# Mutating an antibody Fv against the Pathogenicity locus protein

Target, Pathogenicity locus: MDKNKSKNTDLESVPGVGKNIAQDLRDMGINRVDELKGQDPEDMYARLTILRGRHIDRCMLYVFRCAVYYASNDKHDPELLKWWNWKDI

Starting Fv, with heavy chain (HC) and light chain (LC) each numbered sequentially: VH: QVQLVQSGAEVKKPGASVKVSCKASGYTFTSNNMNWMRQAPGQGLEWMGWIEAGTGSTTYADKFQGRVTFTLDTSISTAYMELSRLRSDDTAVYYCARLELTSNGKVKEKWGQGTLVTVSS VL: DVVMTQSPLSLPVTLGQPASISCRSSQSLSKSYGLSFLHWYLQKPGQSPQLLIYLASYRAWGVPDRFSGSGSGTDFTLKISRVEAEDVGVYYCMQSHHTPRTFGQGTKLEIK

Computed backbone of the complex, before any changes:
């Protein structure tokens, strides 16, 4: 694992992140799961919003919150891997 | 270090057309929209529309619909704005601009240096 | 078209003092619970405009933290905590929520 990037650097391994959201992250310069550590989900949401030039569904912010939690912790509460549980807290 | 370099100033007669080029140079990580604005002498800014880099899809402000055309030549990283049936009140500095992310993922918007188009009889 | 109204239109300021510019839109610049599509630009004398603040409150790269933005709905404010000589120019707000995108009429900031 820690010397092999394949399991922990694939963006689509992050809960709630499929092909489209993985591309959104890459468009923001985030190419690996460990690059989510230290990111501010509110700032990520704003960056994607201005990059796309239109309103982005607020659920994307919830996905980003979940993604940063996932990448920032070695072990996870299963309920916190459900991106919809990150709705405005 | 991405720059947007625009074509030079133009003097045109009423009824003519002008085509302004906007070339992106340097390294960039974006497939973002190219916006076009203009600024008449001593006046504020006016948005003319945009072209989507990935699709070529265009959106024009209603005021310019039917007179303006945006195009891209992706092989030379160049956007074009053509304005037809020019009038004296089209005299302005024309700008291209697009949003970019820096290498550190921060937001920056790049503007061309501007192209003065003078329309006079 | 959404009308953007800036106040004041002329803003003479003493170096080192704060400055505040208001921008009001004729329509809301966000969807429910969404970000406000209000941006601030500075056009220094003889230069192209530069983005200062996007989505009401986020600073663009390279913009000093003495610049801050706030507001929501239809009322927005740009603040400069301590004006410096390099801040001279015309400030524009711009909305990108409605098509066409529209700019305020500009606020000329001068050192008195």
């Amino acid at each position: 694992m820690d010397k092999n990037k394949s399991k922990n650097t694939d963006l689509e391994s992050v809960p709630g992140v499929g092909k489209n959201i993985a591309q959104d992250l890459r468009d923001m310069g985030i190419n690996r799961v460990d690059e989510l550590k230290g990111q501010d989900p509110e700032d990520m949401y704003a960056r994607l919003t201005i990059l796309r030039g239109r309103h982005i569904d607020r659920c994307m912010l919830y996905v980003f919150r979940c993604a940063v939690y996932y990448a920032s912790n070695d072990k996870h509460d299963p309920e916190l891997l459900k991106w919809w549980n990150w709705k405005d807290i | 270090q991405v720059q947007l370099v625009q074509s030079g100033a133009e003097v045109k007669k009423p009824g003519a057309s002008v085509k302004v080029s906007c070339k992106a140079s340097g390294y960039t990580f974006t497939s973002n929209n190219m916006n076009w604005m203009r600024q008449a002498p001593g006046q504020g800014l006016e948005w003319m529309g945009w072209i989507e880099a990935g699709t070529g899809s265009t959106t024009y402000a209603d005021k310019f619909q039917g007179r303006v055309t945006f195009t891209l030549d992706t092989s030379i990283s160049t956007a074009y704005m053509e304005l037809s049936r020019l009038r004296s009140d089209d005299t302005a500095v024309y700008y291209c601009a697009r949003l970019e992310l820096t290498s550190n993922g921060k937001v920056k918007e790049k503007w061309g240096q501007g192209t003065l188009v003078t329309v006079s009889s | 078209d959404v009308v953007m109204t800036q106040s004041p239109l002329s803003l003479p300021v003493t170096l080192g003092q704060p400055a505040s510019i208001s921008c009001r839109s004729s329509q809301s610049l966000s969807k429910s619970y969404g970000l406000s599509f209000l941006h601030w630009y500075l056009q220094k004398p003889g230069q192209s405009p530069q983005l200062l603040i996007y989505l009401a409150s986020y600073r663009a790269w390279g913009v000093p933290d003495r610049f801050s933005g706030s507001g929501s709905g239809t009322d927005f404010t740009l603040k400069i905590s301590r004006v410096e000589a390099e801040d001279v120019g015309v400030y524009y707000c711009m909305q990108s929520h409605h098509t066409p995108r529209t700019f305020g009429q500009g606020t000329k900031l001068e050192i008195k």

All structures and binding effects described here are predicted by computation, not measured.

Trial 1. LC K31Y, in CDR-L1, weakens predicted binding relative to the starting Fv, which remains the working design. Lysine rests against target His55. Tyrosine keeps that contact, reaches target Thr49, and hydrogen-bonds to His55 and the Ile56 backbone. However, the pose shifts: LC Leu35 loses target Thr49, and LC Phe37 loses target Arg54 and His55. These losses may outweigh the new bonds.

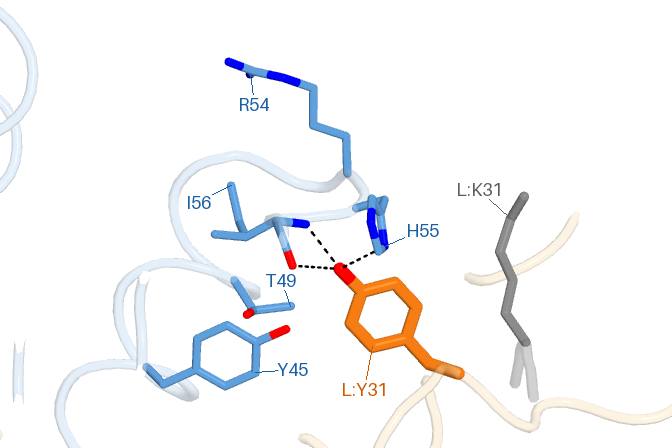
LC K31Y near target Thr49, His55 and Ile56, with the old binder laid onto the new pose, the old side chain gray, the new one orange and target residues blue. In every panel, a dashed line is a polar contact in that particular model; the description keeps to bonds found in a majority of the models.

Trial 2. HC T30R/LC F37Y is inferior by the score. HC position 30, in CDR-H1, makes no lasting contact with either side chain. In CDR-L1, tyrosine adds a hydrogen bond to target His55 but gives up phenylalanine's packing against Arg54. Contacts form elsewhere with target Gly53, while LC Leu35 and Leu55 lose target Ala46 and Ile50, respectively. Trading away nonpolar packing may be the cost.

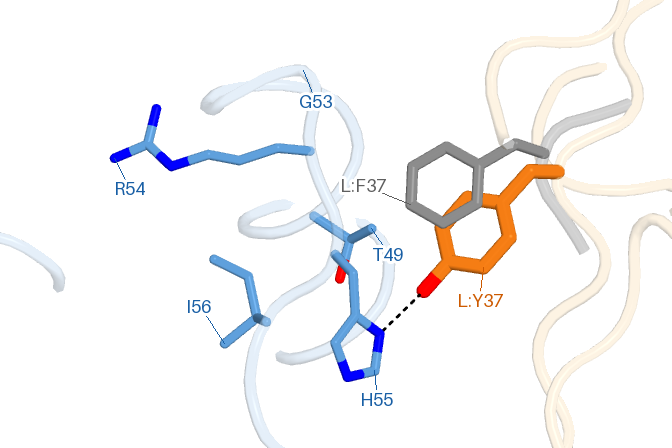
LC F37Y with target Thr49, Gly53, Arg54 and His55.

Trial 3. With LC Y58L, the modelled interaction gets much weaker. This CDR-L2 tyrosine lies against Ala46 on a target helix, and the leucine variant cannot be placed reliably. A broad ring may cover the small alanine in a way that a shorter, branched side chain cannot.

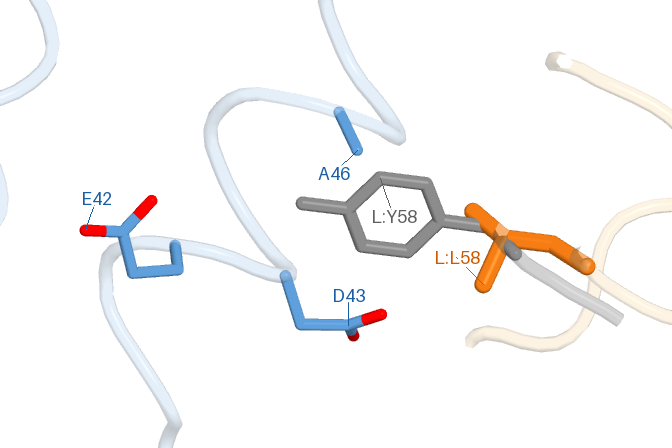
LC Y58L beside target Glu42, Asp43 and Ala46.

Trial 4. LC Y33D/Y58K gives weaker predicted binding. In CDR-L1, aspartate exchanges tyrosine's packing on target Arg58 for hydrogen bonds to Tyr45 and His55, while LC Lys58 still touches target Ala46. The HC gains contacts, including a salt bridge from its Glu52 to target Arg54. Yet LC Leu35 loses target Ala46, and LC Phe37 loses target Arg54 and His55. Again, added polar bonds apparently fail to repay lost packing.

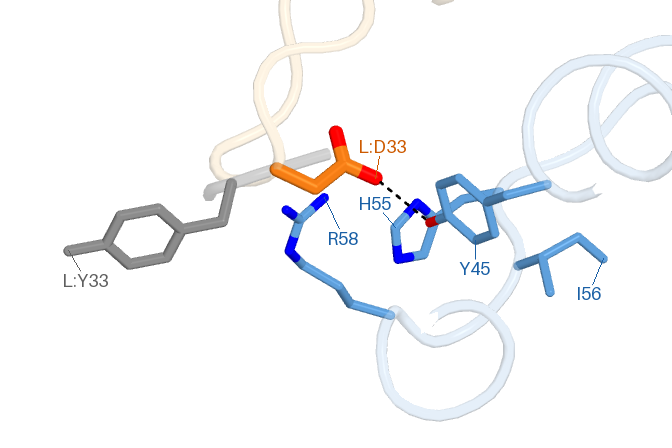
LC Y33D among target Tyr45, His55, Ile56 and Arg58.

Trial 5. HC G105P/LC Y33E is far inferior by the score, and no dependable pose emerges. The backbone of HC Gly105, in CDR-H3, normally hydrogen-bonds to target Arg47, and proline could distort that geometry. Glutamate also removes the ring that meets target Arg58, so either mutation could be responsible.

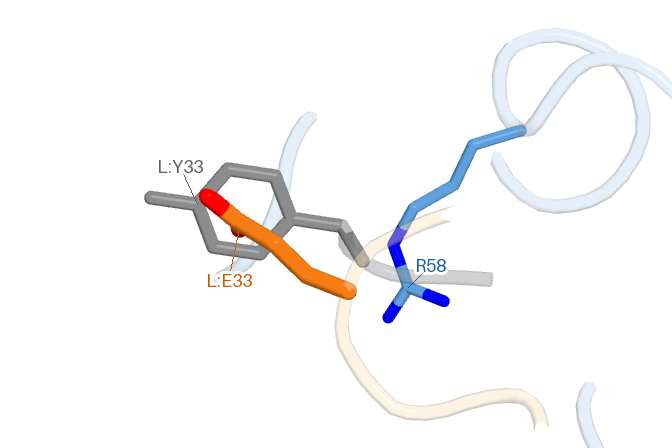
LC Y33E near target Arg58, with the variant laid onto the earlier pose.

Trial 6. Predicted binding is much weaker with LC F37N/Y54R. LC Phe37 ordinarily contacts target Thr49, Arg54 and His55, while the framework residue LC Tyr54 covers target Ala46 and Ile50. Replacing both rings with polar side chains leaves the binding arrangement uncertain, plausibly because so much packing surface disappears.

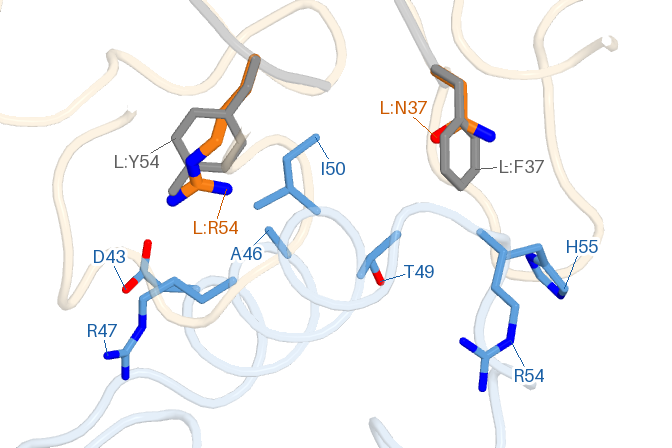
LC F37N/Y54R laid onto the earlier pose, with target Ala46, Thr49, Ile50, Arg54 and His55.

Trial 7. HC N33R/LC L55Q makes the modelled interaction far weaker, with no trustworthy pose. HC Asn33, in CDR-H1, only grazes target Arg52, and arginine there could bring like charges together. LC Leu55, in CDR-L2, sits against target Ala46, Thr49 and Ile50, a largely nonpolar patch that may suit glutamine poorly. The two effects cannot be separated.

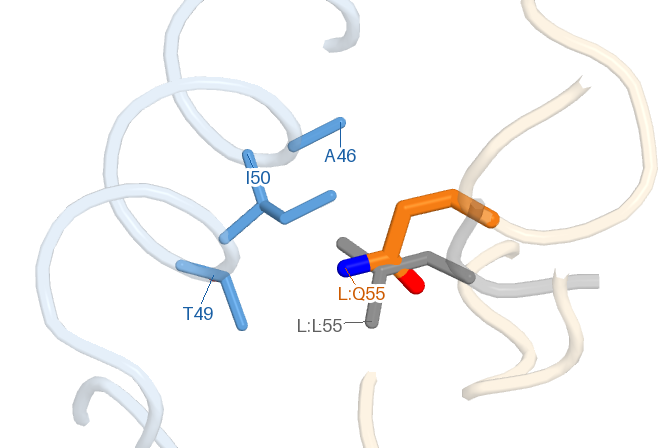
LC L55Q facing target Ala46, Thr49 and Ile50.

Trial 8. LC K31R leaves predicted binding about the same and is not kept. Arginine leans on target His55 just as lysine does, consistent with both being long, flexible and positively charged.

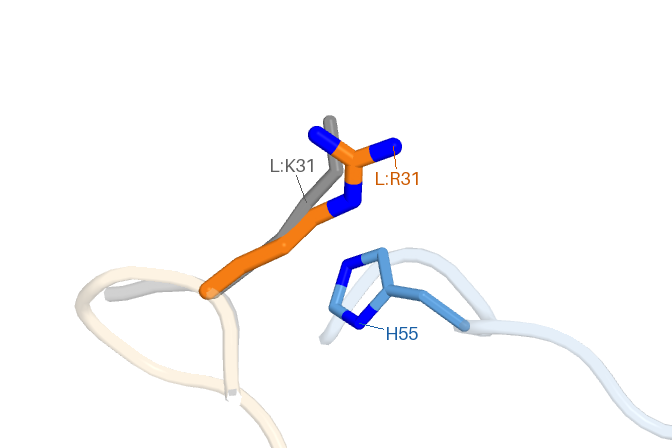
LC K31R next to target His55.

Trial 9. LC Y54A is greatly inferior by the score. Alanine removes the ring that covers target Ala46 and Ile50, and the Fv no longer has a well-defined placement. Because this mutation comes alone, it points to the framework tyrosine as an important support for the modelled interface.

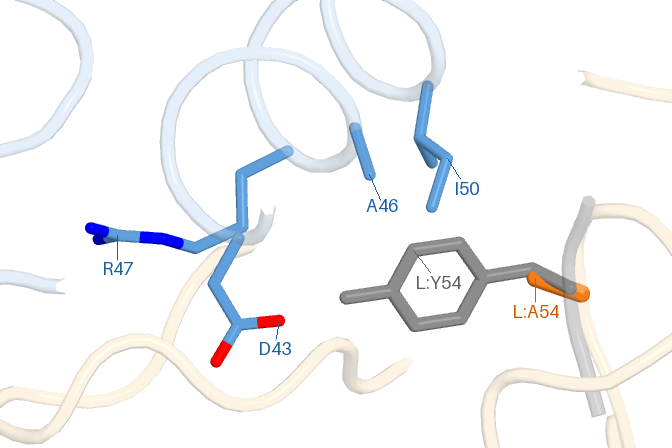
LC Y54A with target Asp43, Ala46, Arg47 and Ile50.

Trial 10. After HC L99W, predicted binding is far weaker. This CDR-H3 leucine nestles against target Ile50 and Leu51. Tryptophan is also hydrophobic but probably too bulky for the space, although there is no reliable pose to confirm crowding.

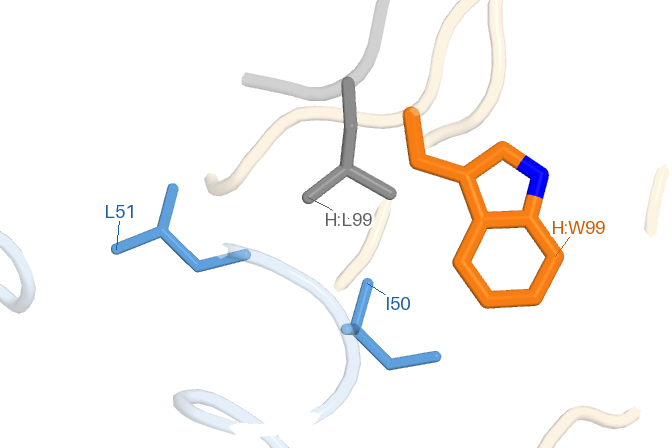
HC L99W beside target Ile50 and Leu51.

Trial 11. LC L55F sharply weakens the modelled interaction. Leucine fits against target Ala46, Thr49 and Ile50, whereas the phenylalanine variant yields no convincing complex. Nonpolar character alone seems insufficient here, and a larger, rigid ring may not fit against the helix.

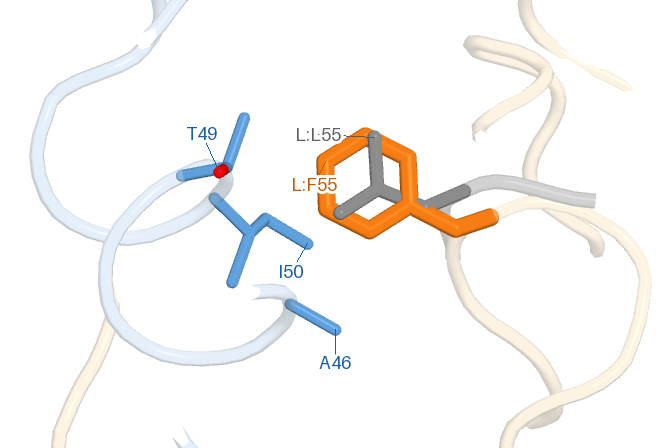
LC L55F near target Ala46, Thr49 and Ile50.

Trial 12. HC N32T is superior by the score and replaces the starting Fv as the working design. The CDR-H1 asparagine hydrogen-bonds to the backbone of target Leu51, while threonine has no persistent target contact in this model. The contacts do not explain the gain.

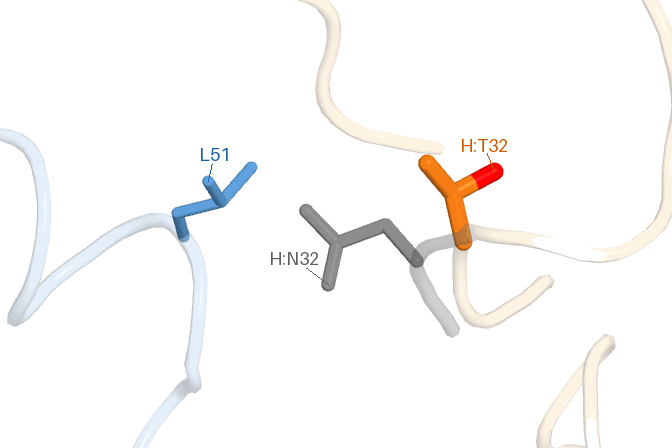
HC N32T alongside target Leu51.

Trial 13. HC G105M/LC L35I makes predicted binding much weaker and is discarded. Methionine touches target Gly29, but the backbone hydrogen bond to Arg47 disappears. In CDR-L1, leucine spans target Tyr45, Ala46 and Thr49, whereas isoleucine reaches only Tyr45. LC Leu55 also loses target Ile50. New contacts with target Gly53 apparently cannot offset this reduced hold on the helix, though neither mutation is tested alone.

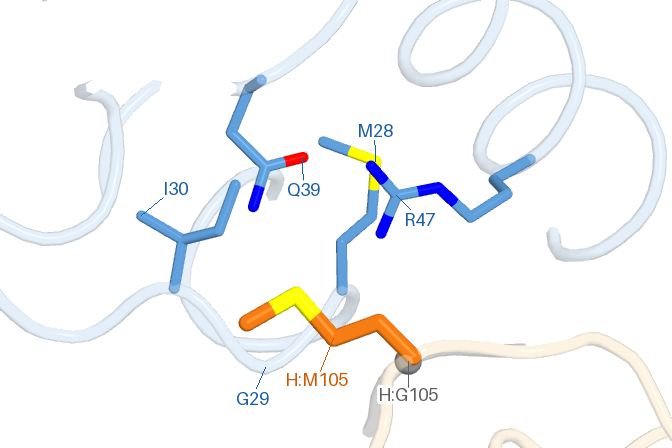
HC G105M among target Met28, Gly29, Gln39 and Arg47.

Trial 14. The modelled interaction gets weaker with LC Y33H/L35Y, so the working design stands. Histidine loses the hydrogen bond between the LC Tyr33 backbone and target Arg58. LC Tyr35 preserves leucine's contacts with target Tyr45, Ala46 and Thr49, and HC Thr32 gains target Leu51. The loss at Arg58 is a possible cause, but so is the added bulk at LC position 35.

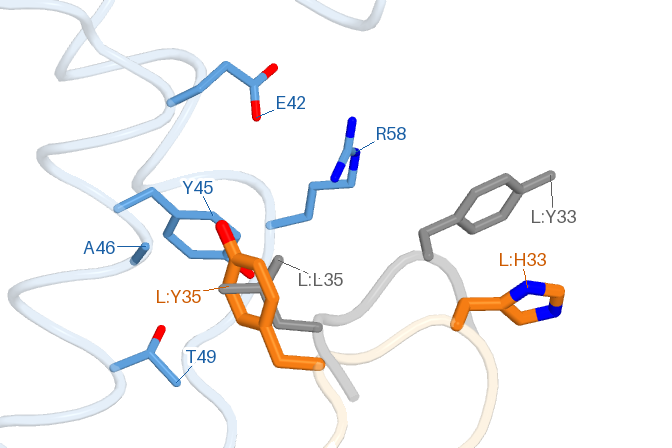
LC Y33H/L35Y with target Tyr45, Ala46, Thr49 and Arg58.

Trial 15. With HC L99I, predicted binding is stronger, and the mutation joins the working design. Leucine at this stage touches only target Ile50, while isoleucine reaches Leu51 as well. HC Thr32 meets target Leu51, HC Asn33 hydrogen-bonds to the target Arg52 backbone, and HC Trp50 meets target Gly53, although LC Leu55 loses target Ile50. Changing the branching without adding tryptophan's bulk seems to seat the HC better.

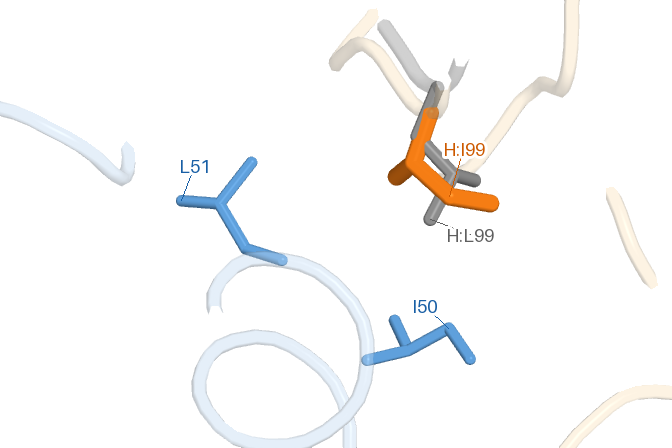
HC L99I facing target Ile50 and Leu51.

Trial 16. LC K31Y, now on the updated working design, is about level by the score and is not retained. Tyrosine simply takes over lysine's contact with target His55, without the extra bonds or pose shift of trial 1. A mutation's effect can evidently depend on the surrounding sequence.

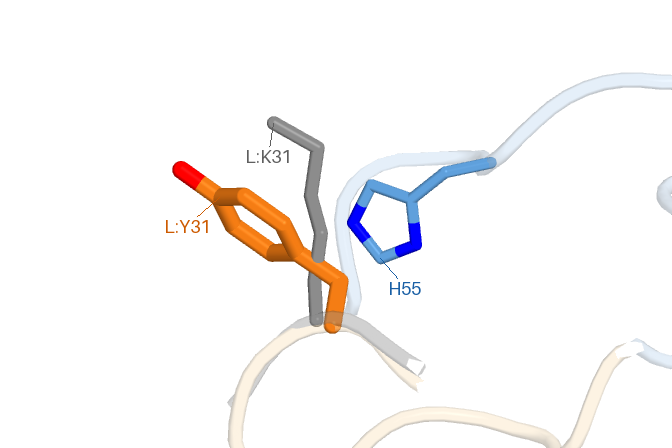
LC K31Y beside target His55.

Trial 17. HC G105Q/LC S32D strengthens the modelled interaction, and both mutations are carried forward. Like methionine in trial 13, glutamine touches target Gly29, but it also hydrogen-bonds to that residue's backbone and preserves its own backbone bond to target Arg47. LC position 32, in CDR-L1, has no stable contact before or after. The contacts suggest glutamine as the contributor, but the pairing leaves this unproven.

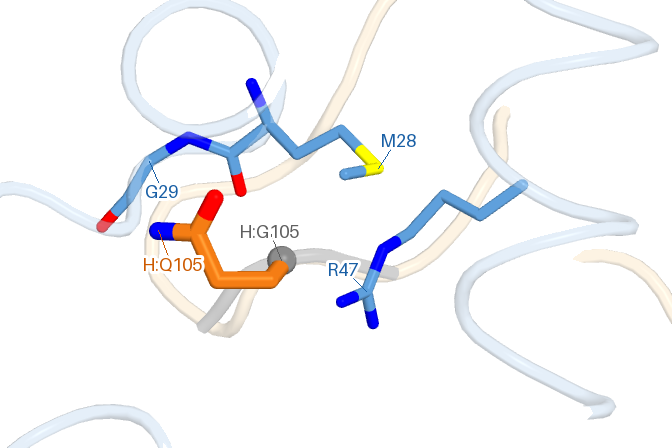
HC G105Q near target Met28, Gly29 and Arg47.

Trial 18. HC L101I/LC G34I is superior by the score, and both enter the working design. In CDR-H3, isoleucine keeps leucine's contacts with target Met28, Arg47 and Leu51. In CDR-L1, isoleucine replaces a glycine that has no lasting contact and settles against target Tyr45 and Arg58. That added packing could explain the gain, though a better fit in CDR-H3 may also contribute.

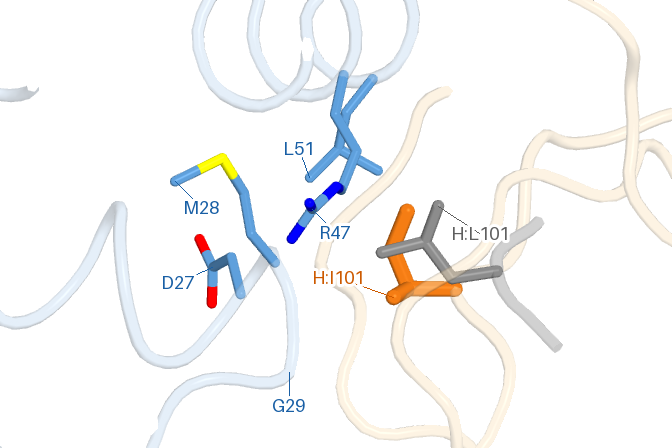
HC L101I with target Met28, Arg47 and Leu51.

The best design overall carries HC N32T/L99I/L101I/G105Q and LC S32D/G34I. Its predicted binding is far stronger than that of the starting Fv, and its interface is modelled with confidence.

Final sequence: VH: QVQLVQSGAEVKKPGASVKVSCKASGYTFTSTNMNWMRQAPGQGLEWMGWIEAGTGSTTYADKFQGRVTFTLDTSISTAYMELSRLRSDDTAVYYCARIEITSNQKVKEKWGQGTLVTVSS VL: DVVMTQSPLSLPVTLGQPASISCRSSQSLSKDYILSFLHWYLQKPGQSPQLLIYLASYRAWGVPDRFSGSGSGTDFTLKISRVEAEDVGVYYCMQSHHTPRTFGQGTKLEIK

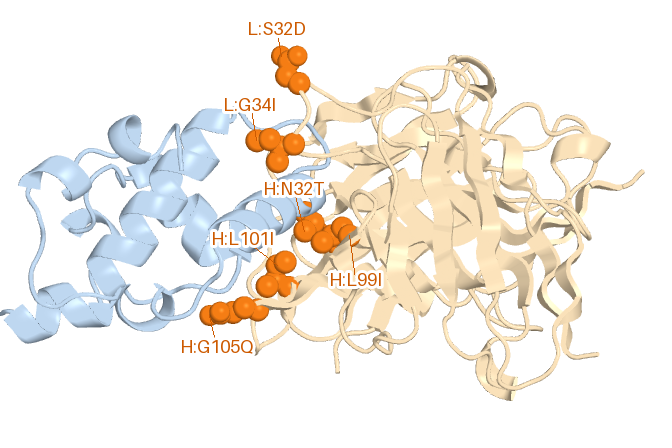
The whole final complex, with the target pale blue, the binder pale orange and side chains that differ from the start as orange spheres.

The predictions favor close, mostly nonpolar coverage of the target helix from Tyr45 to Leu51. On the LC, that means aromatic Phe37, Tyr54 and Tyr58, with aliphatic Ile34, Leu35 and Leu55. On the HC, compact, branched Ile99, Ile101 and Val107 together cover target Met28, Arg47, Ile50 and Leu51, and the small Thr32 also touches that leucine.

Polar groups are favored where they supplement this packing. In the final model, HC Gln105 hydrogen-bonds to target Gly29, Gln39 and Arg47. HC Asn33 and LC Arg101 bond to the backbone of target Arg52 and Gly53, respectively. HC Trp50 covers target Gly53 and Arg54, and HC Glu52 forms a salt bridge with that arginine. LC position 31 accepts arginine as readily as lysine.

The predictions argue against large rings at HC position 99 or LC position 55, against removing the rings at LC positions 54 and 58, and against gaining hydrogen bonds at the expense of existing packing. They also lean toward keeping LC Tyr33 and the backbone bond from HC position 105 to target Arg47, although that evidence comes only from paired mutations.